Researcher: The target is an AP2 domain-containing protein from Actinomycetes, possibly just one domain of it.

Its sequence is: MTTTKRPYRNVRRSHGGDRWEAIAPRNGTSHYIGTFDTPEEAKRASLIAQAEHLEAKAAAYRIEAEEIAR

The starting minibinder, 91 residues long, is: MSEEIIKLAKALLKKVKKLEKWIKIYKKMIEILFDGANSNNHDDGDDHPGPDELDDKIQDIVDKLEKDVNRVEAINEKIKAILKEAKKKKK

Folding the sequences together gives this model.
């Protein structure tokens, strides 16, 4: 039980205990992004990875919609 | 070809462009909160919002954006299925 640390969403303590894993959900599945020295670094990496994944999906759908509308 | 489908695709395109703009804004917000808050050249950490509160709020916004992108995907798949079915049902 970690009583003094607030867990960030999509951030978990590493197996070794002193580092932090960043995870990003993609299509309902969690994807490992990286391991970082602080939970703040891991959370930033997770949020950026989530935003970049959504940006890539939106761009792909924009291209498809443009072709249909042409 | 169906003009209804083209109309739907144009409406979808407008929504997707708006989503792309919002995603760019949130990427900038993330950079500001986790690097830029310290890079705002302010070391008196008591005056800017803590990452914990904004983290939950940003995560909720990212979750909403993902939901909207998935909804866009579903509509696009419906359009493609309608087009595919129209081609195959011709006798």
């Amino acid at each position: 039980m970690t009583t003094t640390k607030r867990p960030y969403r999509n951030v978990r303590r590493s197996h070794g205990g002193d580092r932090w894993e960043a995870i990003a959900p993609r299509n309902g599945t969690s994807h490992y992004i990286g391991t970082f020295d602080t939970p703040e670094e891991a959370k930033r990496a997770s949020l950026i990875a989530q935003a970049e994944h959504l940006e890539a999906k939106a761009a792909a759908y924009r291209i498809e919609a443009e072709e249909i509308a042409r | 070809m169906s003009e209804e489908i083209i109309k739907l695709a144009k409406a979808l395109l407008k929504k997707v462009k708006k989503l792309e703009k919002w995603i760019k804004i949130y990427k900038k917000m993330i950079e500001i909160l986790f690097d830029g808050a310290n890079s705002n050249n302010h070391d008196d950490g008591d005056d800017h919002p803590g990452p914990d509160e904004l983290d939950d709020k940003i995560q909720d916004i990212v979750d909403k954006l993902e939901k909207d992108v998935n909804r866009v995907e579903a509509i696009n798949e419906k359009i493609k299925a309608i087009l595919k079915e129209a081609k195959k049902k011709k006798k």

Where do they meet?

Modeller: Two binder helices lie along a helical stretch of the target, roughly E40 to A69, and reach a loop around target Y8 and R9. The site mixes alanines and larger hydrophobic residues with charged side chains. Every structure and binding outcome here is computed, not measured.

Researcher: The first step is E20M in binder helix 1. The glutamate rests against target A58 and forms a salt bridge with target R62. What happens?

Modeller: Predicted binding is weaker. Methionine only grazes those two residues and cannot pair with arginine's charge, which probably explains the loss. The starting design remains the current lead.

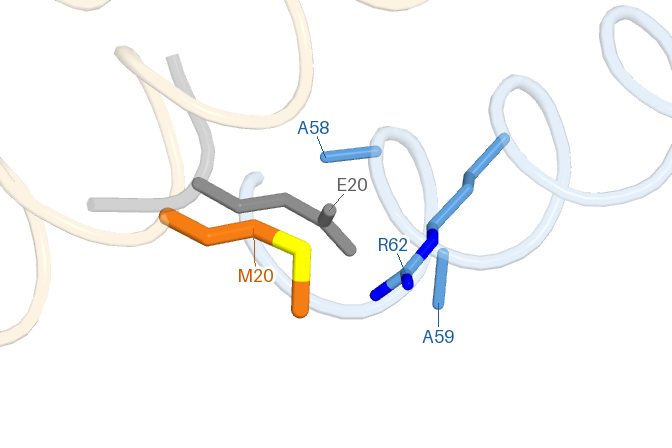
E20M beside target A58, A59 and R62, with the old side chain gray, the new one orange and target residues blue. Throughout, dashed lines are the polar contacts of just the one model drawn; the discussion ignores those that don't recur across predictions.

Researcher: And D55T/Q59M, in helix 2? D55 touches target Y8 and pairs with K43, while Q59 touches target R9 and hydrogen-bonds to N10, K43 and Q50.

Modeller: Predicted binding is about the same, so neither is kept. T55 has no lasting contact, and M59 settles against target Y8. That packing may offset the lost polar interactions.

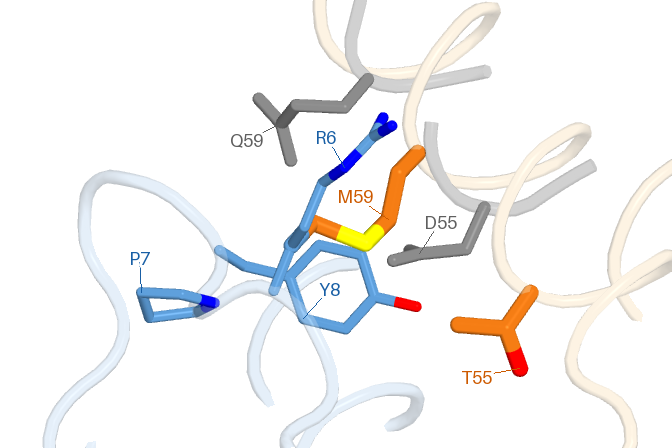
D55T/Q59M near target R6, P7 and Y8, with the old binder overlaid on the new pose.

Researcher: K27P/E66A changes both helices. Binder K27 touches target A51 and forms a salt bridge with E55; binder E66 lies against target L54.

Modeller: The pair gives weaker predicted binding, with no reliable placement from which to read contacts. Proline probably disrupts helix 1 as well as removing the charge, but E66A may contribute.

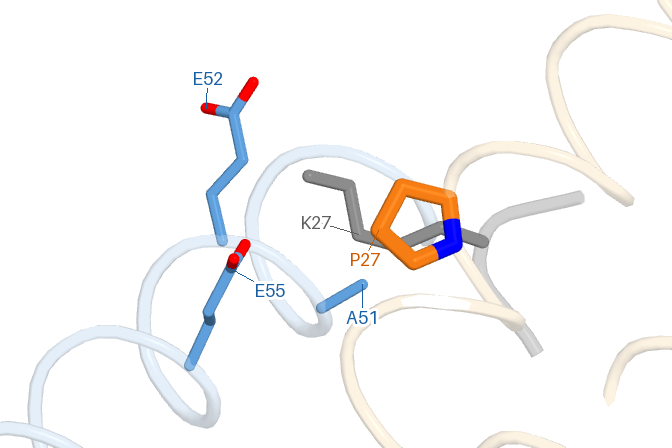
K27P with target A51, E52 and E55.

Researcher: What about D35S/D60N? D35, in helix 1, brushes target R44, and D60, in helix 2, has no regular partner on the target.

Modeller: Predicted binding is essentially unchanged, and the current lead stays. S35 makes no persistent contact and N60 just reaches target R9, suggesting both positions are peripheral.

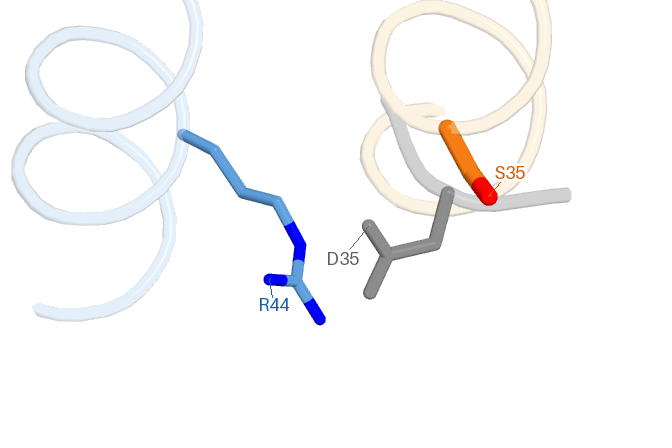
D35S near target R44.

Researcher: L13K/I30L alters helix 1, where L13 sits against target A65 and E66, and I30 against target L47 and I48.

Modeller: Here binding is predicted to be weaker. K13 retains only target E66, and L30 only target L47. Each gives up a hydrophobic contact, so either could be responsible.

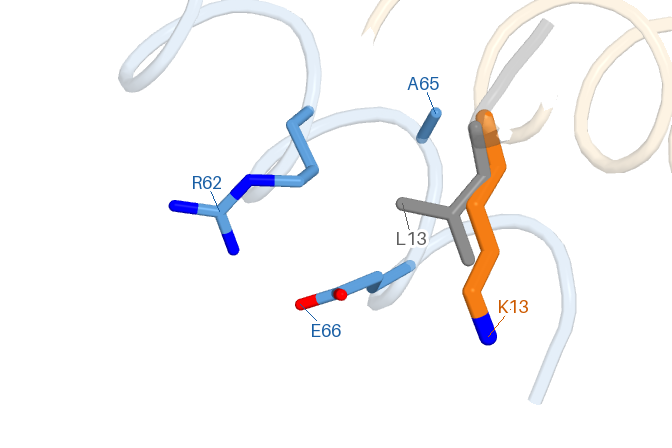
L13K with target R62, A65 and E66.

Researcher: Next is F34Q/V72I. F34, in helix 1, covers target K43, R44 and L47; V72, in helix 2, meets target Y61.

Modeller: Predicted binding weakens. I72 still meets target Y61, but Q34 keeps only target R44, and binder D55 loses its salt bridge to target K43. The missing ring is the likelier cause, since it can cover both leucine and the hydrocarbon stems of lysine and arginine, though this step doesn't separate the mutations.

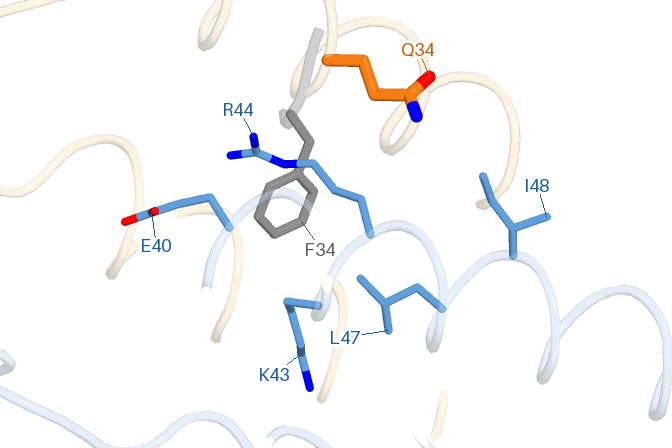
F34Q among target E40, K43, R44, L47 and I48.

Researcher: How does E20P/D35Q fare? It replaces the glutamate contacting target A58 and R62, and the aspartate skimming target R44.

Modeller: It is predicted to bind more weakly, and its position on the target is uncertain. As with E20M, the charge facing R62 is gone. Proline also lacks the backbone hydrogen that a helix needs for bonding, so it may distort helix 1.

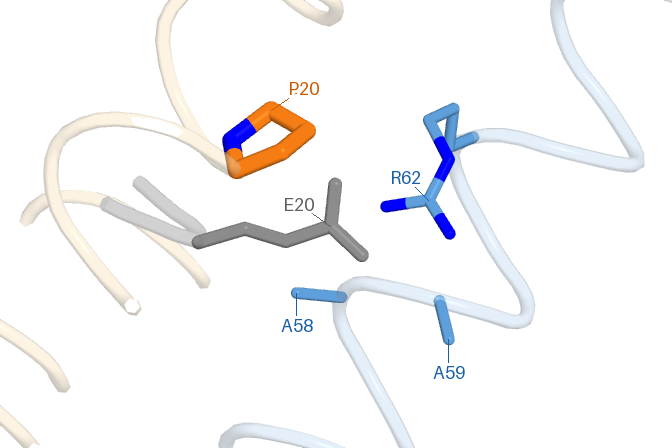
E20P with target A58, A59 and R62.

Researcher: E73N comes alone, in helix 2. The glutamate forms a salt bridge with target K57, and both leans on and hydrogen-bonds to target Y61.

Modeller: Weaker binding is predicted, without a trustworthy arrangement of the complex. Asparagine is shorter and neutral, so it probably cannot serve both partners.

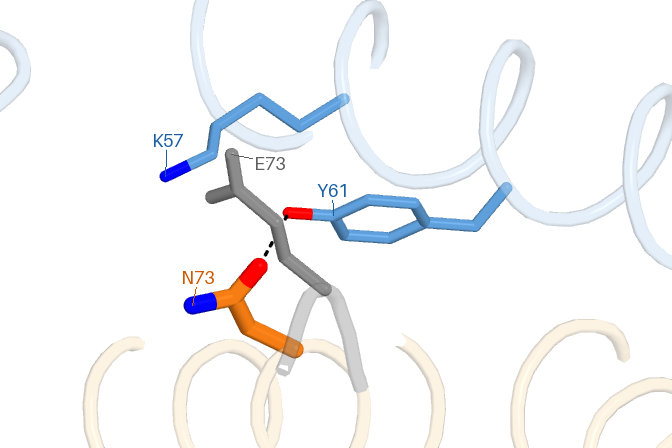
E73N beside target K57 and Y61.

Researcher: M1P/L54Y changes the binder's first residue and a leucine in helix 2. Neither consistently touches the target.

Modeller: Predicted binding is stronger, and this becomes the current lead. Neither new residue engages the target, although binder D55 gains a hydrogen bond to the backbone of target R9. The effect may be indirect; the contacts don't explain how it arises or which mutation matters.

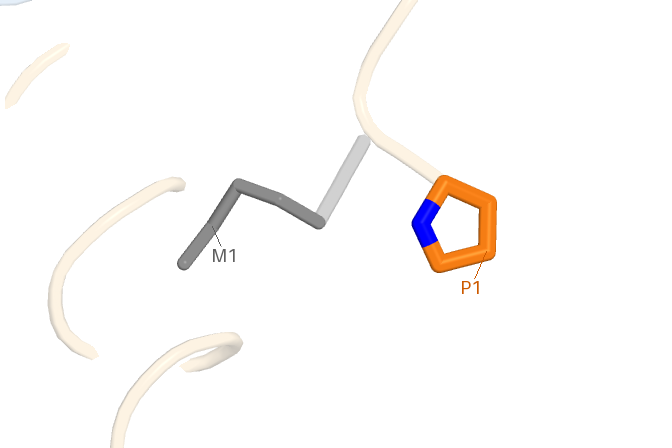
M1P, with no target residue close enough to draw.

Researcher: On that background, K27N replaces the lysine that touches target A51 and pairs with target E55.

Modeller: Predicted binding is far weaker, and no dependable pose emerges. This single mutation suggests that the lysine's reach and positive charge matter greatly, though asparagine's poor fit in helices may add to the damage.

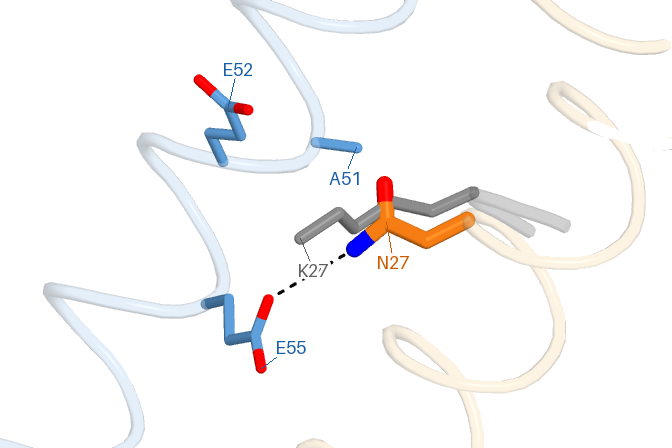
K27N with target A51, E52 and E55.

Researcher: What does E31N do? This helix 1 glutamate only grazes target R44.

Modeller: It leaves predicted binding about level and isn't kept. N31 hydrogen-bonds to target R44, but binder K17 and D55 stop packing against target R62 and K43 respectively, and binder D52 loses its salt bridge to target R6. The gain and losses may cancel.

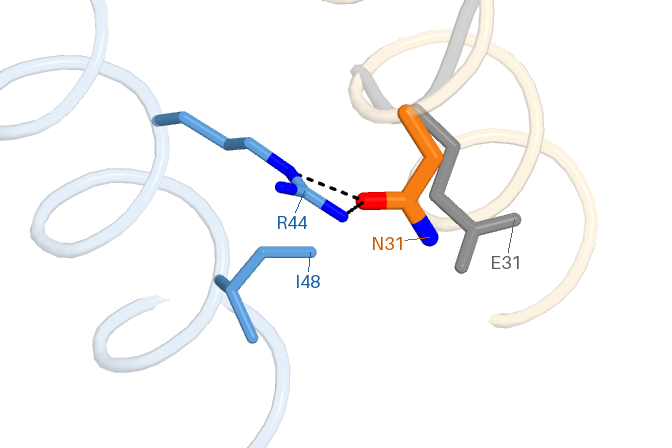
E31N near target R44 and I48.

Researcher: Then comes F34Q/V69I. F34 spans target K43, R44 and L47, while V69, in helix 2, contacts target L54 and K57.

Modeller: The prediction is weaker binding. I69 adds target A58 and Y61 to those contacts, but Q34 again holds only target R44. Binder K17, D52 and D55 also lose their respective links to target R62, R6 and the R9 backbone. Both steps containing F34Q suffer, which points toward the lost ring without isolating it.

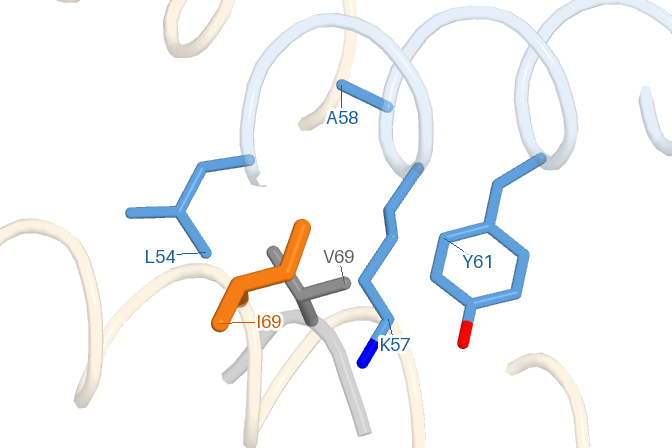
V69I among target L54, K57, A58 and Y61.

Researcher: And A9Y/L13H, in helix 1? A9 sits against target I68 and A69, and in the current lead L13 touches target R62, A65 and E66.

Modeller: Modelled binding comes out weaker. Y9 contacts target A65 and I68, leaving A69, while H13 keeps leucine's partners and adds a hydrogen bond to target E66. The contacts alone don't account for the loss. Tyrosine may be too bulky, or burying a polar histidine may cost more than its bond returns.

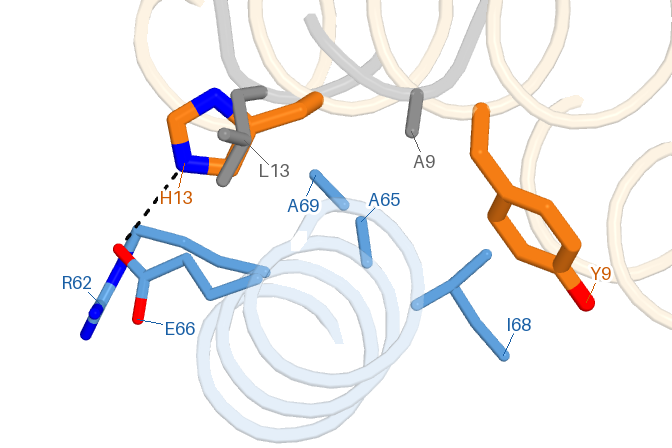
A9Y/L13H with target R62, A65, E66, I68 and A69.

Researcher: E31D shortens the glutamate that lightly touches target R44, preserving its charge.

Modeller: There is no appreciable change in predicted binding, so E31 stays. D31 does form a salt bridge with target R44. As with asparagine here, a new polar contact brings no net benefit, perhaps because water competes for it.

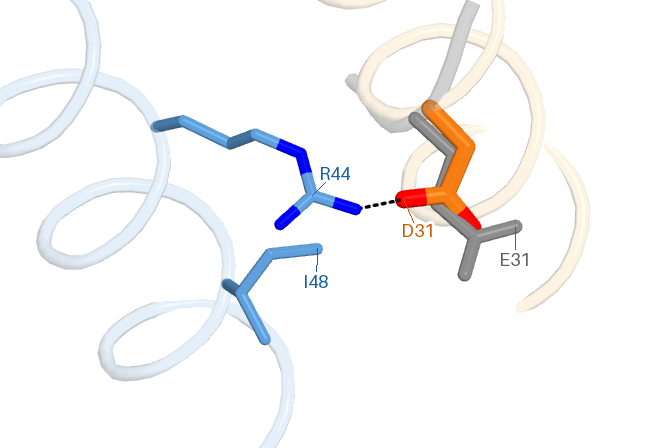
E31D near target R44 and I48.

Researcher: L13I swaps the leucine against target R62, A65 and E66 for its isomer. What follows?

Modeller: Stronger predicted binding, so I13 joins the current lead. It touches target A65 and E66 but not R62, and binder D55 stops packing against target K43, so the contacts offer no obvious explanation. Isoleucine may fit this patch more snugly while staying hydrophobic, unlike lysine or histidine.

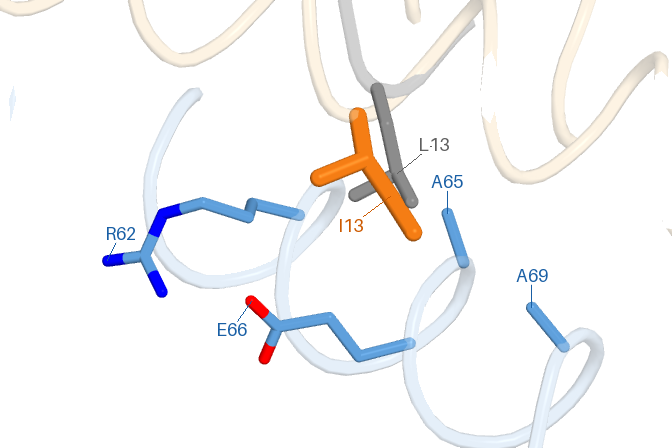
L13I with target R62, A65, E66 and A69.

Researcher: What about V16A/D46H? V16, in helix 1, rests on target A58 and R62; D46, in a binder loop, has no stable target contact.

Modeller: Binding is predicted to be stronger, and both are carried forward. A16 touches only target R62, and H46 still has no stable contact. Binder L12 gains packing against target Y61, and binder E20 against target A58 and A59, while binder L83 loses target I68. The smaller alanine may let helix 1 settle closer, but D46H could contribute too.

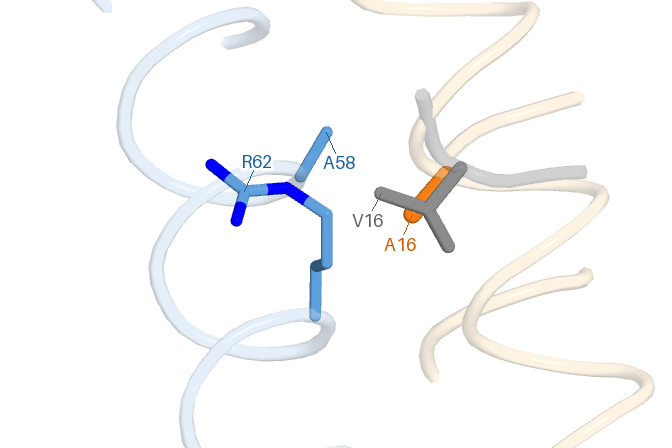
V16A beside target A58 and R62.

Researcher: Which design is best overall?

Modeller: The one carrying M1P/L13I/V16A/D46H/L54Y. Its predicted binding is far stronger than the starting design's, and its interface is modelled with confidence.

Its sequence is: PSEEIIKLAKALIKKAKKLEKWIKIYKKMIEILFDGANSNNHDDGHDHPGPDEYDDKIQDIVDKLEKDVNRVEAINEKIKAILKEAKKKKK

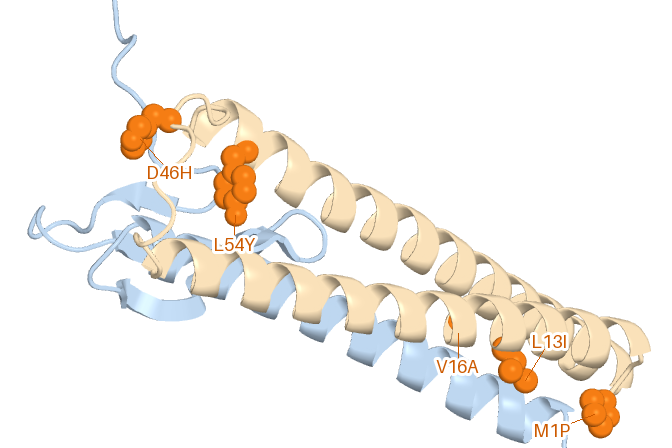
The whole final complex, with the target pale blue, the binder pale orange and side chains that differ from the start as orange spheres.

Researcher: So what does this target want from a binder?

Modeller: The predictions favor a hydrophobic strip along the target helix, flanked by long, complementary charges. The clearest cases for charge are binder K27 facing target E55, binder E20 facing target R62, and binder E73 facing target K57 and Y61.

Within the strip, they favor isoleucine at binder position 13, against target A65 and E66. Paired mutations suggest, less firmly, small residues at binder positions 9 and 16, isoleucine at 30 against target L47 and I48, and an aromatic ring at 34 over target K43, R44 and L47. Binder positions 31, 35, 55, 59 and 60 tolerate the substitutions tried. Binder P1, H46 and Y54 accompany predicted gains, but their individual roles are unresolved.

The predictions argue against proline inside helix 1, neutralizing the key charges, and polar residues in the hydrophobic strip. An extra hydrogen bond or salt bridge is not by itself enough to strengthen predicted binding.